Fitting a nanobody to the helical surface of VapC

The target, the bacterial ribonuclease VapC, presents a mostly helical site where aromatic and aliphatic side chains lie among charged and polar ones. A binder has to cover the greasy parts without burying polar groups unpartnered. Every structure and outcome here is a computed prediction, not a laboratory measurement.

Target sequence: MNKRILVDTSIWVEYFNRPESEYAQRLAEFLEMEAVCVTGIILAELLQGAKTDAEFELLRKNLKVLPLLKESEKTWEKVGKLSFELQRKGTVIPLTDCLIAVLAQENNCQVFTLHNHFTHVPQLEII

Starting nanobody, the first lead: QVQLQESGGGLVQPGGSLRLSCAASGTDVSLFQMGWYRQAPGKERELVASIVLGSNTYYAESVEGRFTISRDNVKNTLYLQMNSLKPEDTAMYYCRDSFRGSWGQGTQVTVSS

Co-folded model of the target and the binder:
Amino acid sequence: MNKRILVDTSIWVEYFNRPESEYAQRLAEFLEMEAVCVTGIILAELLQGAKTDAEFELLRKNLKVLPLLKESEKTWEKVGKLSFELQRKGTVIPLTDCLIAVLAQENNCQVFTLHNHFTHVPQLEII
Amino acid sequence: QVQLQESGGGLVQPGGSLRLSCAASGTDVSLFQMGWYRQAPGKERELVASIVLGSNTYYAESVEGRFTISRDNVKNTLYLQMNSLKPEDTAMYYCRDSFRGSWGQGTQVTVSS
Repeated sequence: MNKRILVDTSIWVEYFNRPESEYAQRLAEFLEMEAVCVTGIILAELLQGAKTDAEFELLRKNLKVLPLLKESEKTWEKVGKLSFELQRKGTVIPLTDCLIAVLAQENNCQVFTLHNHFTHVPQLEII
Repeated sequence: QVQLQESGGGLVQPGGSLRLSCAASGTDVSLFQMGWYRQAPGKERELVASIVLGSNTYYAESVEGRFTISRDNVKNTLYLQMNSLKPEDTAMYYCRDSFRGSWGQGTQVTVSS
């Protein structure tokens, strides 16, 4: 069974700004395989970075065609637990990255990212 | 279901210009990355130009300043304006929709005296 790939904001920025890069080419391959999903926080982060109304609408249109992974009340409890447990081990990562990690875990996704933060999360496949 | 139909290729003298078109159906040219690739005899297919969003473009170094990629979202068509053509631009040119992974059939561009 092919796993879905949750692509974080760092990779999306590469895709849009440097489409020739290795990271952008890999994302293009994953899109072709229909493997890519998004989260609400990633959508919000990308939209807030738009420079014009026209760019905002195109970005919205592009991301709308991808499956969106949804949070539940249990998601938020797991986010809090993950952040708490990492801090006790001496690791502090942004709460938004904890949310991305938990959503990936809940949906059995691989995470495609430029950030090393995710390597600290147990039982998470980073690609 | 996705169909990409290239046109506008042909024989042209060095220094000349051509405008390639790629009419799309079954997909939307405004979604994600659209690109032009080319393949010369005996060589690998290479990315020539790509566009994402409204105006985020990339050009291979060999064509930068001479080629312009654009798209018309109303006509659902991708364009490549090729100016100052050189013999080394001779190749089969392909339109690609990266989102659906689709290729067109290609249009031949030949630049020779």

Numbering is sequential along each chain, not by antibody convention. Mutated residues are always the binder's, and the partners they touch are the target's.

The first step changes Asp28 to Thr and Arg96 to Lys, residues that form salt bridges with target Lys61 and Glu32 respectively. If both are introduced, binding is predicted to weaken greatly. No reliable pose emerges. Lysine keeps its charge while threonine has none, so the Lys61 bridge is the likelier casualty.

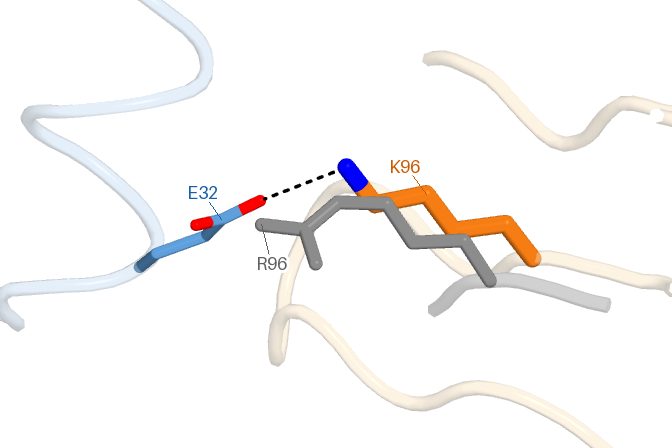
Arg96 to Lys near target Glu32, with the old side chain gray, the new one orange and target residues blue. Dashes in these pictures mark polar contacts in a single prediction; the text follows the consensus of the predictions, so the two can differ.

Next come Leu53 to Ile, Gly54 to Phe, Tyr58 to Asn and Gly101 to Trp. Leu53 lies against target Phe16, Glu55, Leu58 and Leu59, Tyr58 meets Glu20, and the glycines graze Leu58 and Glu32. Computed for this set: far weaker binding. The placement is uncertain, and large rings replacing glycines may crowd the site.

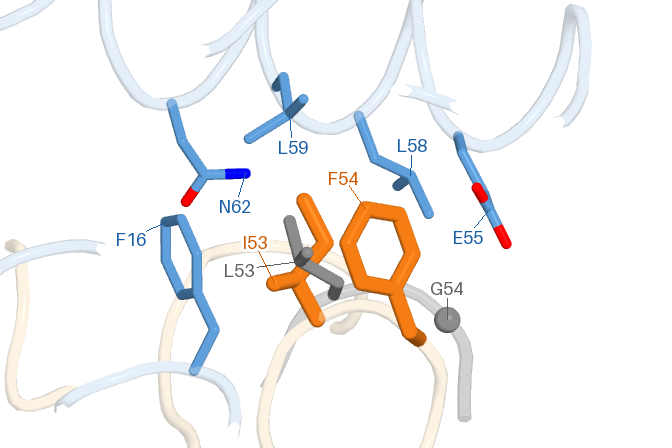
Leu53 to Ile and Gly54 to Phe near target Phe16, Glu55, Leu58 and Leu59.

Phe32 to Arg is paired with Phe99 to Leu. Phe32 nestles among target Trp12, Tyr15, Leu31, Asn62, Val65 and Leu66, while Phe99 covers Leu31 and Val65. Against the target, the pair makes for a much worse predicted binder. It finds no settled position, plausibly because a charge enters a largely hydrophobic pocket.

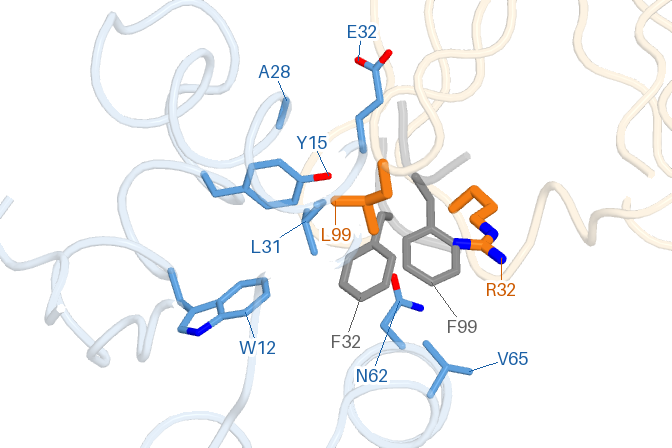
Phe32 to Arg and Phe99 to Leu, overlaid on the earlier pose, near target Trp12, Tyr15 and Val65.

Asp28 to Gly and Arg100 to Gly remove the partner of target Lys61 and a side chain skimming Glu32 and Glu34. Introduced together, they give a modelled affinity that is badly compromised. No dependable contacts can be read, but lost charge pairing and looser loops could both contribute.

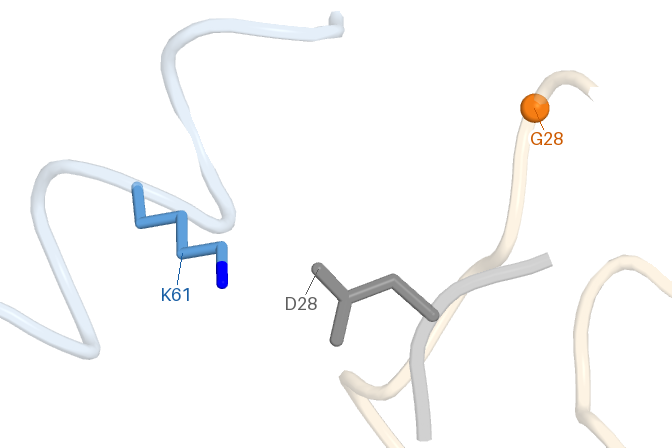
Asp28 to Gly, overlaid on the earlier pose, near target Lys61.

Leu31 to Glu comes with Leu53 to Val. The binder's Leu31 rests on target Lys61, Asn62 and Val65, and Leu53 on the patch around Phe16. The computed binding call is a large loss. The pose is doubtful, and both mutations probably give up hydrophobic cover.

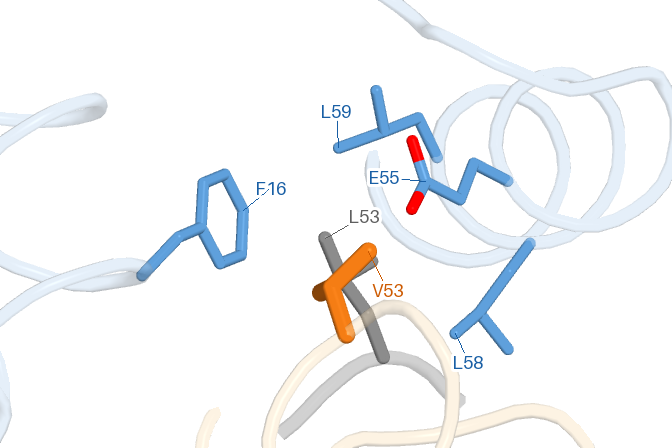
Leu53 to Val near target Phe16, Glu55, Leu58 and Leu59.

Phe32 to Ala and Ser98 to Asn alter the ring beside target Trp12 and a serine that brushes Ala28 and Glu32. With both in place, binding is expected to fall sharply. No convincing complex forms, perhaps because alanine leaves the pocket mostly empty.

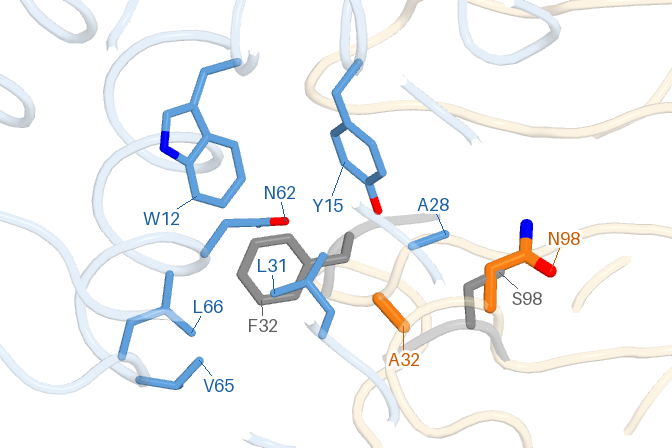
Phe32 to Ala and Ser98 to Asn, overlaid on the earlier pose, near target Trp12, Tyr15 and Ala28.

The next step combines Leu31 to Phe, Val52 to Ile, Asn56 to Phe and Gly101 to Thr. Leu31 sits by target Val65, Val52 touches Tyr15 and Phe16, Asn56 hydrogen-bonds to the Phe16 backbone, and Gly101 grazes Glu32. Computed for the combination: weaker binding. The pose is unreliable. Every side chain grows, so crowding is possible.

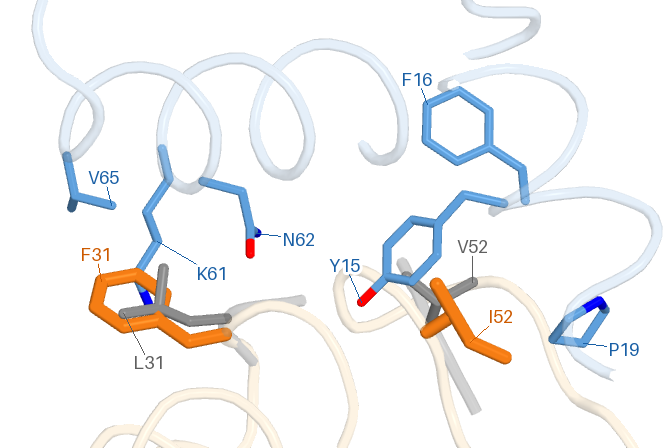
Leu31 to Phe and Val52 to Ile near target Tyr15, Phe16, Lys61 and Val65.

Ser30 to Trp accompanies Gln33 to Phe. Ser30 hydrogen-bonds to target Lys61 and, through its backbone, to Asn62. Gln33 leans on Tyr15 and bonds to it through its own backbone. The pair makes for a far poorer binder in the prediction. With no trustworthy pose, one guess is that tryptophan overfills a space suited to a small residue.

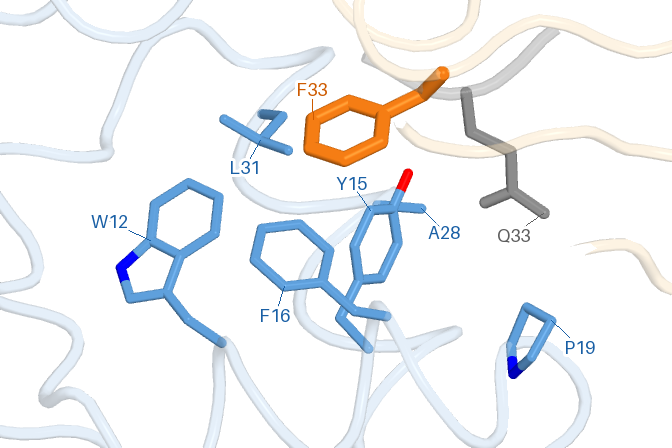
Gln33 to Phe near target Tyr15, Phe16 and Pro19.

Ser30 to Tyr, Leu31 to Asn, Asn56 to His and Ser98 to Phe replace residues touching the target's Lys61 region, Phe16 backbone and Ala28. Introduced together, they leave predicted affinity severely compromised. Docking is uncertain, and bulk at 30 or polarity at 31 could each be responsible.

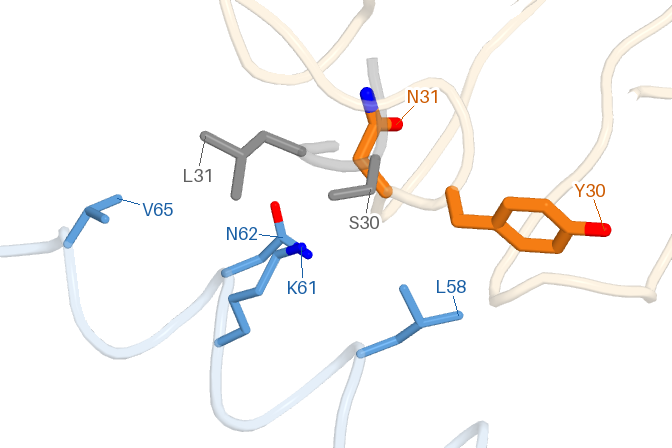
Leu31 to Asn and Ser30 to Tyr near target Lys61, Asn62 and Val65.

Tyr58 to Ala removes a ring resting on target Glu20. The modelled binding call is essentially no change, and the lead stays. Alanine still touches Glu20, suggesting that the ring adds little.

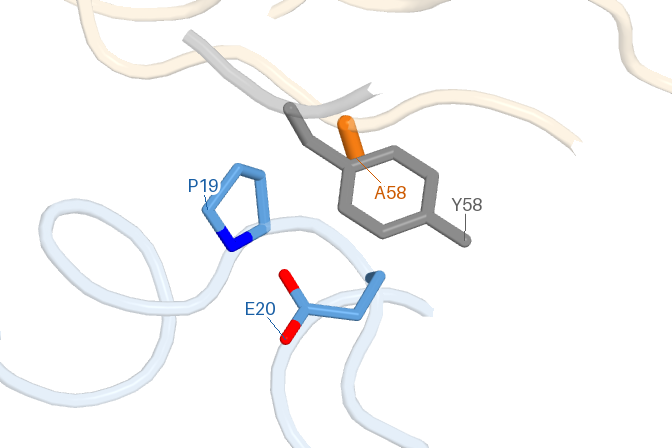
Tyr58 to Ala near target Pro19 and Glu20.

Leu31 to Ile, Leu53 to Gln, Phe99 to Tyr and Arg100 to Leu follow. Leu31 and Phe99 share target Val65, Leu53 meets Phe16, and Arg100 skims Glu34. If these are introduced, predicted binding weakens greatly. No firm pose results, and a polar amide on the Phe16 patch is one possible cause.

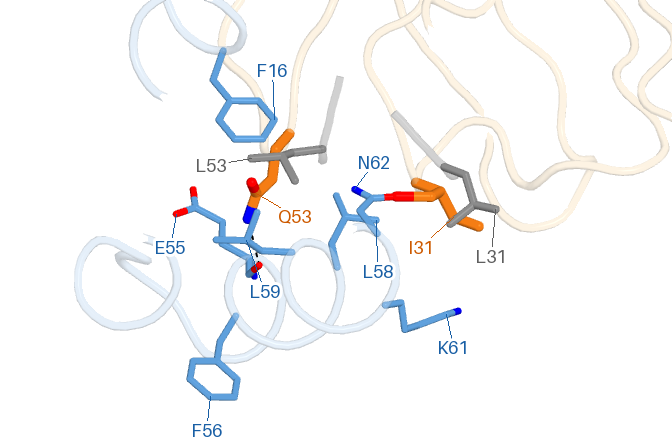
Leu53 to Gln and Leu31 to Ile near target Phe16, Leu58, Leu59 and Lys61.

Ser30 to Ala, Phe32 to Ser, Gln33 to Trp and Arg100 to His alter neighbors of target Lys61, Trp12, Tyr15 and Glu34 respectively. Computed for these: much weaker binding. The complex is poorly defined, with loss of the pocket-filling ring a likely contributor.

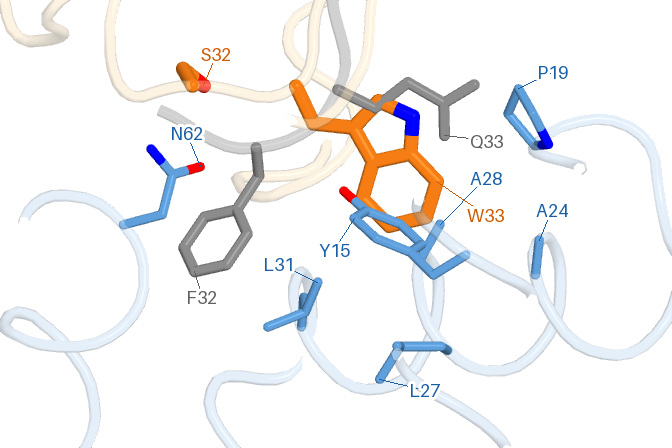
Phe32 to Ser and Gln33 to Trp, overlaid on the earlier pose, near target Tyr15, Pro19 and Leu31.

Asp28 to Thr and Arg96 to Lys return, with Phe32 to Leu and Ser50 to Tyr. The old residues supply the bridges to target Lys61 and Glu32, the ring beside Trp12 and a faint touch on Pro19. The set makes for a much worse modelled binder, with no credible pose. The repeated pair fared as badly before, so leucine itself cannot be judged.

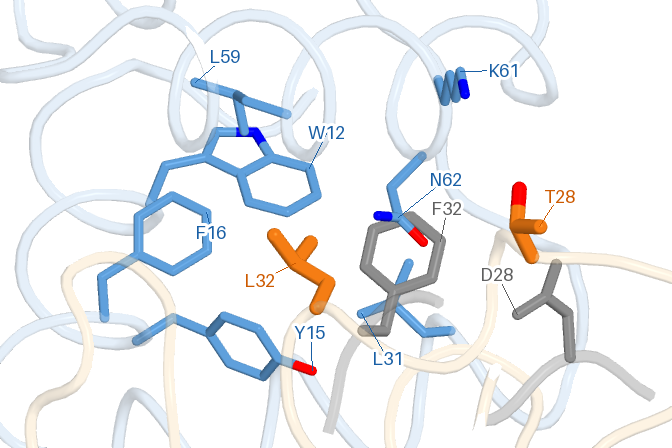
Phe32 to Leu and Asp28 to Thr near target Trp12, Tyr15 and Lys61.

Ser98 to Gly removes a side chain in marginal contact with target Ala28 and Glu32. Introduced alone, it gives a predicted affinity that is improved, and the variant becomes the current lead. Gly98 just grazes Tyr15, and binder Gln33 gains a hydrogen bond to that residue's backbone. Binder Leu31 loses Val65, and Asn56 its bond to Phe16. These contacts do not clearly explain the gain, though glycine may let the loop settle better.

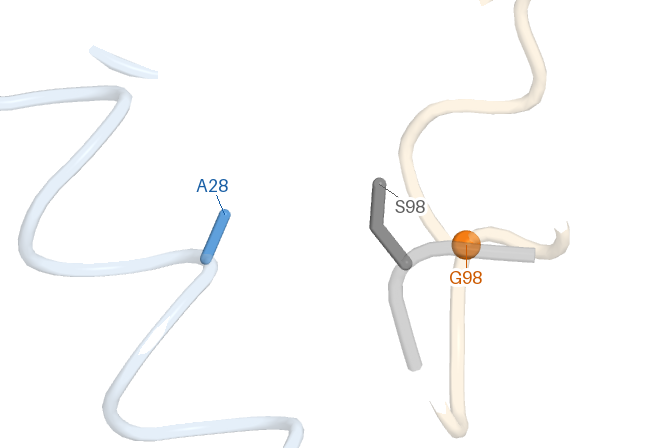
Ser98 to Gly near target Ala28.

Ser30 to Thr, Gly54 to Asp, Tyr58 to Ala and Arg96 to Lys come next. Ser30 bonds to target Lys61 and Asn62, Gly54 grazes Leu58, Tyr58 rests on Pro19 and Glu20, and Arg96 pairs with Glu32. The computed binding call is a gain, and all four carry forward. Thr30 keeps the hydrogen bonds and, like Asp54, packs against Leu58. Ala58 retains Glu20 and Lys96 the salt bridge. Binder Gln33 now touches Pro19 and bonds to its backbone, while Asn56 recovers Phe16. Better cover of Leu58 may help, but no mutation is isolated. Lysine's acceptance at 96 points to Asp28 to Thr as the trouble in the first step.

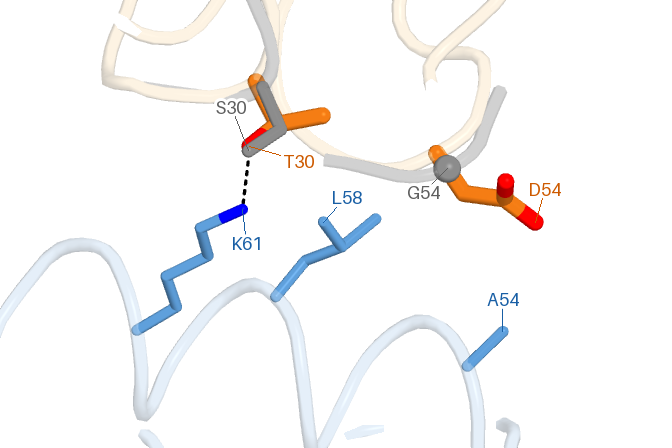
Ser30 to Thr and Gly54 to Asp near target Ala54, Leu58 and Lys61.

Phe99 to Trp enlarges a ring now resting on target Val65. If it is introduced, binding is predicted to stay about the same, so it is not kept. Tryptophan meets the same valine and apparently finds little more to cover.

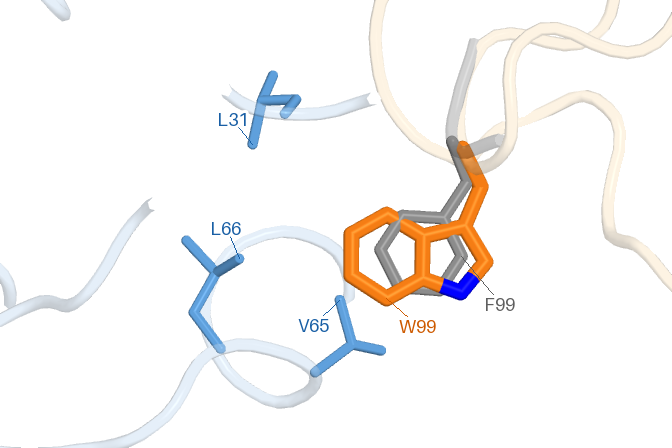
Phe99 to Trp near target Leu31, Val65 and Leu66.

Met34 to Arg changes a residue with no consistent target contact. Computed for this mutation: roughly unaltered binding, and the lead stays. Arginine also makes no lasting contact, and a new hydrogen bond from binder Asn56 to target Asn17 brings no evident benefit.

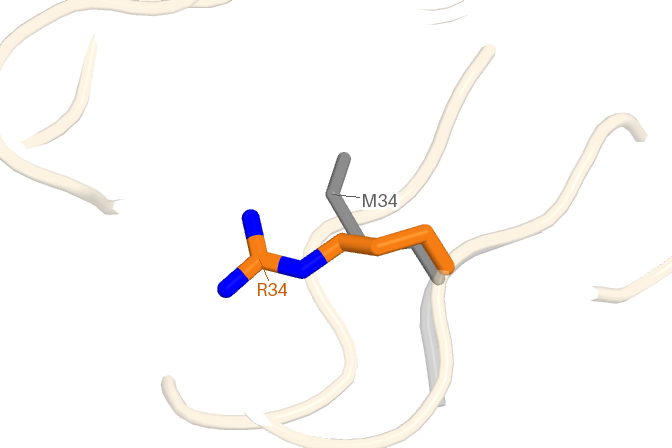
Met34 to Arg, with no target residue close enough to draw.

Gln33 to Arg is paired with Asp54 to Thr. Gln33 lies on target Tyr15 and Pro19, bonding to both, and Asp54 touches Leu58. The pair makes for a better predicted binder and becomes the current lead. Arg33 keeps the packing and the backbone bond to Tyr15, but bonds to the backbone of Phe16 instead of Pro19. Thr54 lies against target Ala54 and Glu55, and binder Asn56 reaches Asn17. Removing a negative charge near Glu55 may help, as may arginine's reach.

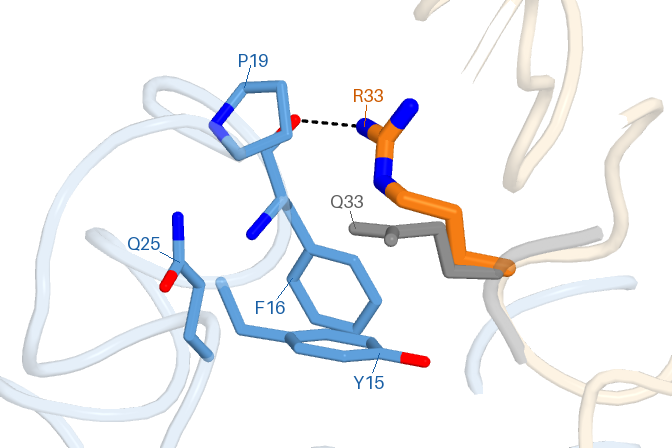
Gln33 to Arg near target Tyr15, Phe16 and Pro19.

Val52 to Ile lengthens a side chain touching target Phe16. Introduced alone, it gives a modelled affinity that is compromised, and it is dropped. Isoleucine touches Tyr15 as well, so the contacts do not explain the loss, though the space may be tight.

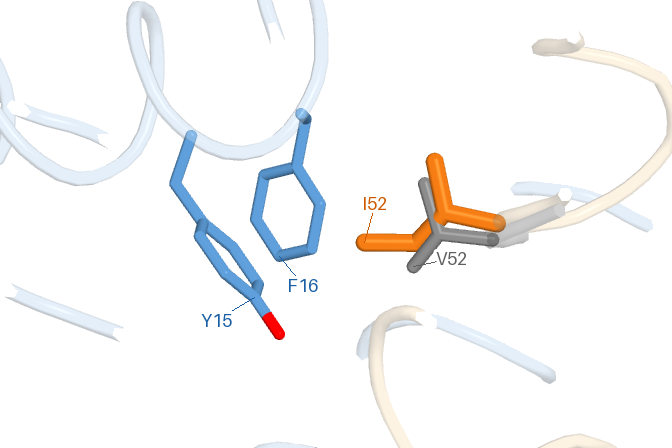
Val52 to Ile near target Tyr15 and Phe16.

The best design carries Ser30 to Thr, Gln33 to Arg, Gly54 to Thr, Tyr58 to Ala, Arg96 to Lys and Ser98 to Gly. It is predicted to bind far better than the start, with a confidently modelled interface.

Final sequence: QVQLQESGGGLVQPGGSLRLSCAASGTDVTLFRMGWYRQAPGKERELVASIVLTSNTAYAESVEGRFTISRDNVKNTLYLQMNSLKPEDTAMYYCKDGFRGSWGQGTQVTVSS

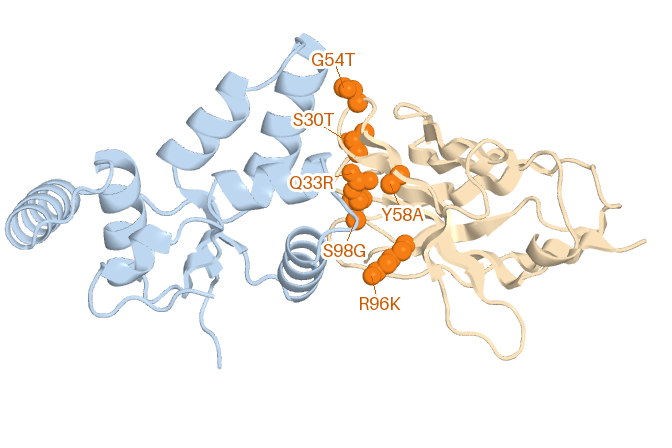
The final complex, with the target pale blue, the binder pale orange and side chains that differ from the start as orange spheres.

The predictions favor a hydrophobic center on the binder: Phe32 in the pocket by target Trp12 and Tyr15, Leu31 and an aromatic residue at 99 over Val65, and Val52 and Leu53 against Phe16. Around it, they favor charges matched to the target: Asp28 for Lys61, lysine or arginine at 96 for Glu32, and Arg100, which bridges to Glu34 in the final design. The best model also has a small hydroxyl residue at 30, Arg33 and Asn56 bonding to the target's Phe16 backbone, neutral Thr54 beside Glu55, and glycine at 98. Position 58 needs no ring.

The predictions disfavor isoleucine at 52. They also argue against removing the acid at 28, putting large rings at 30, or placing small or polar residues at 31, 32 and 53, although those changes were only tried alongside others.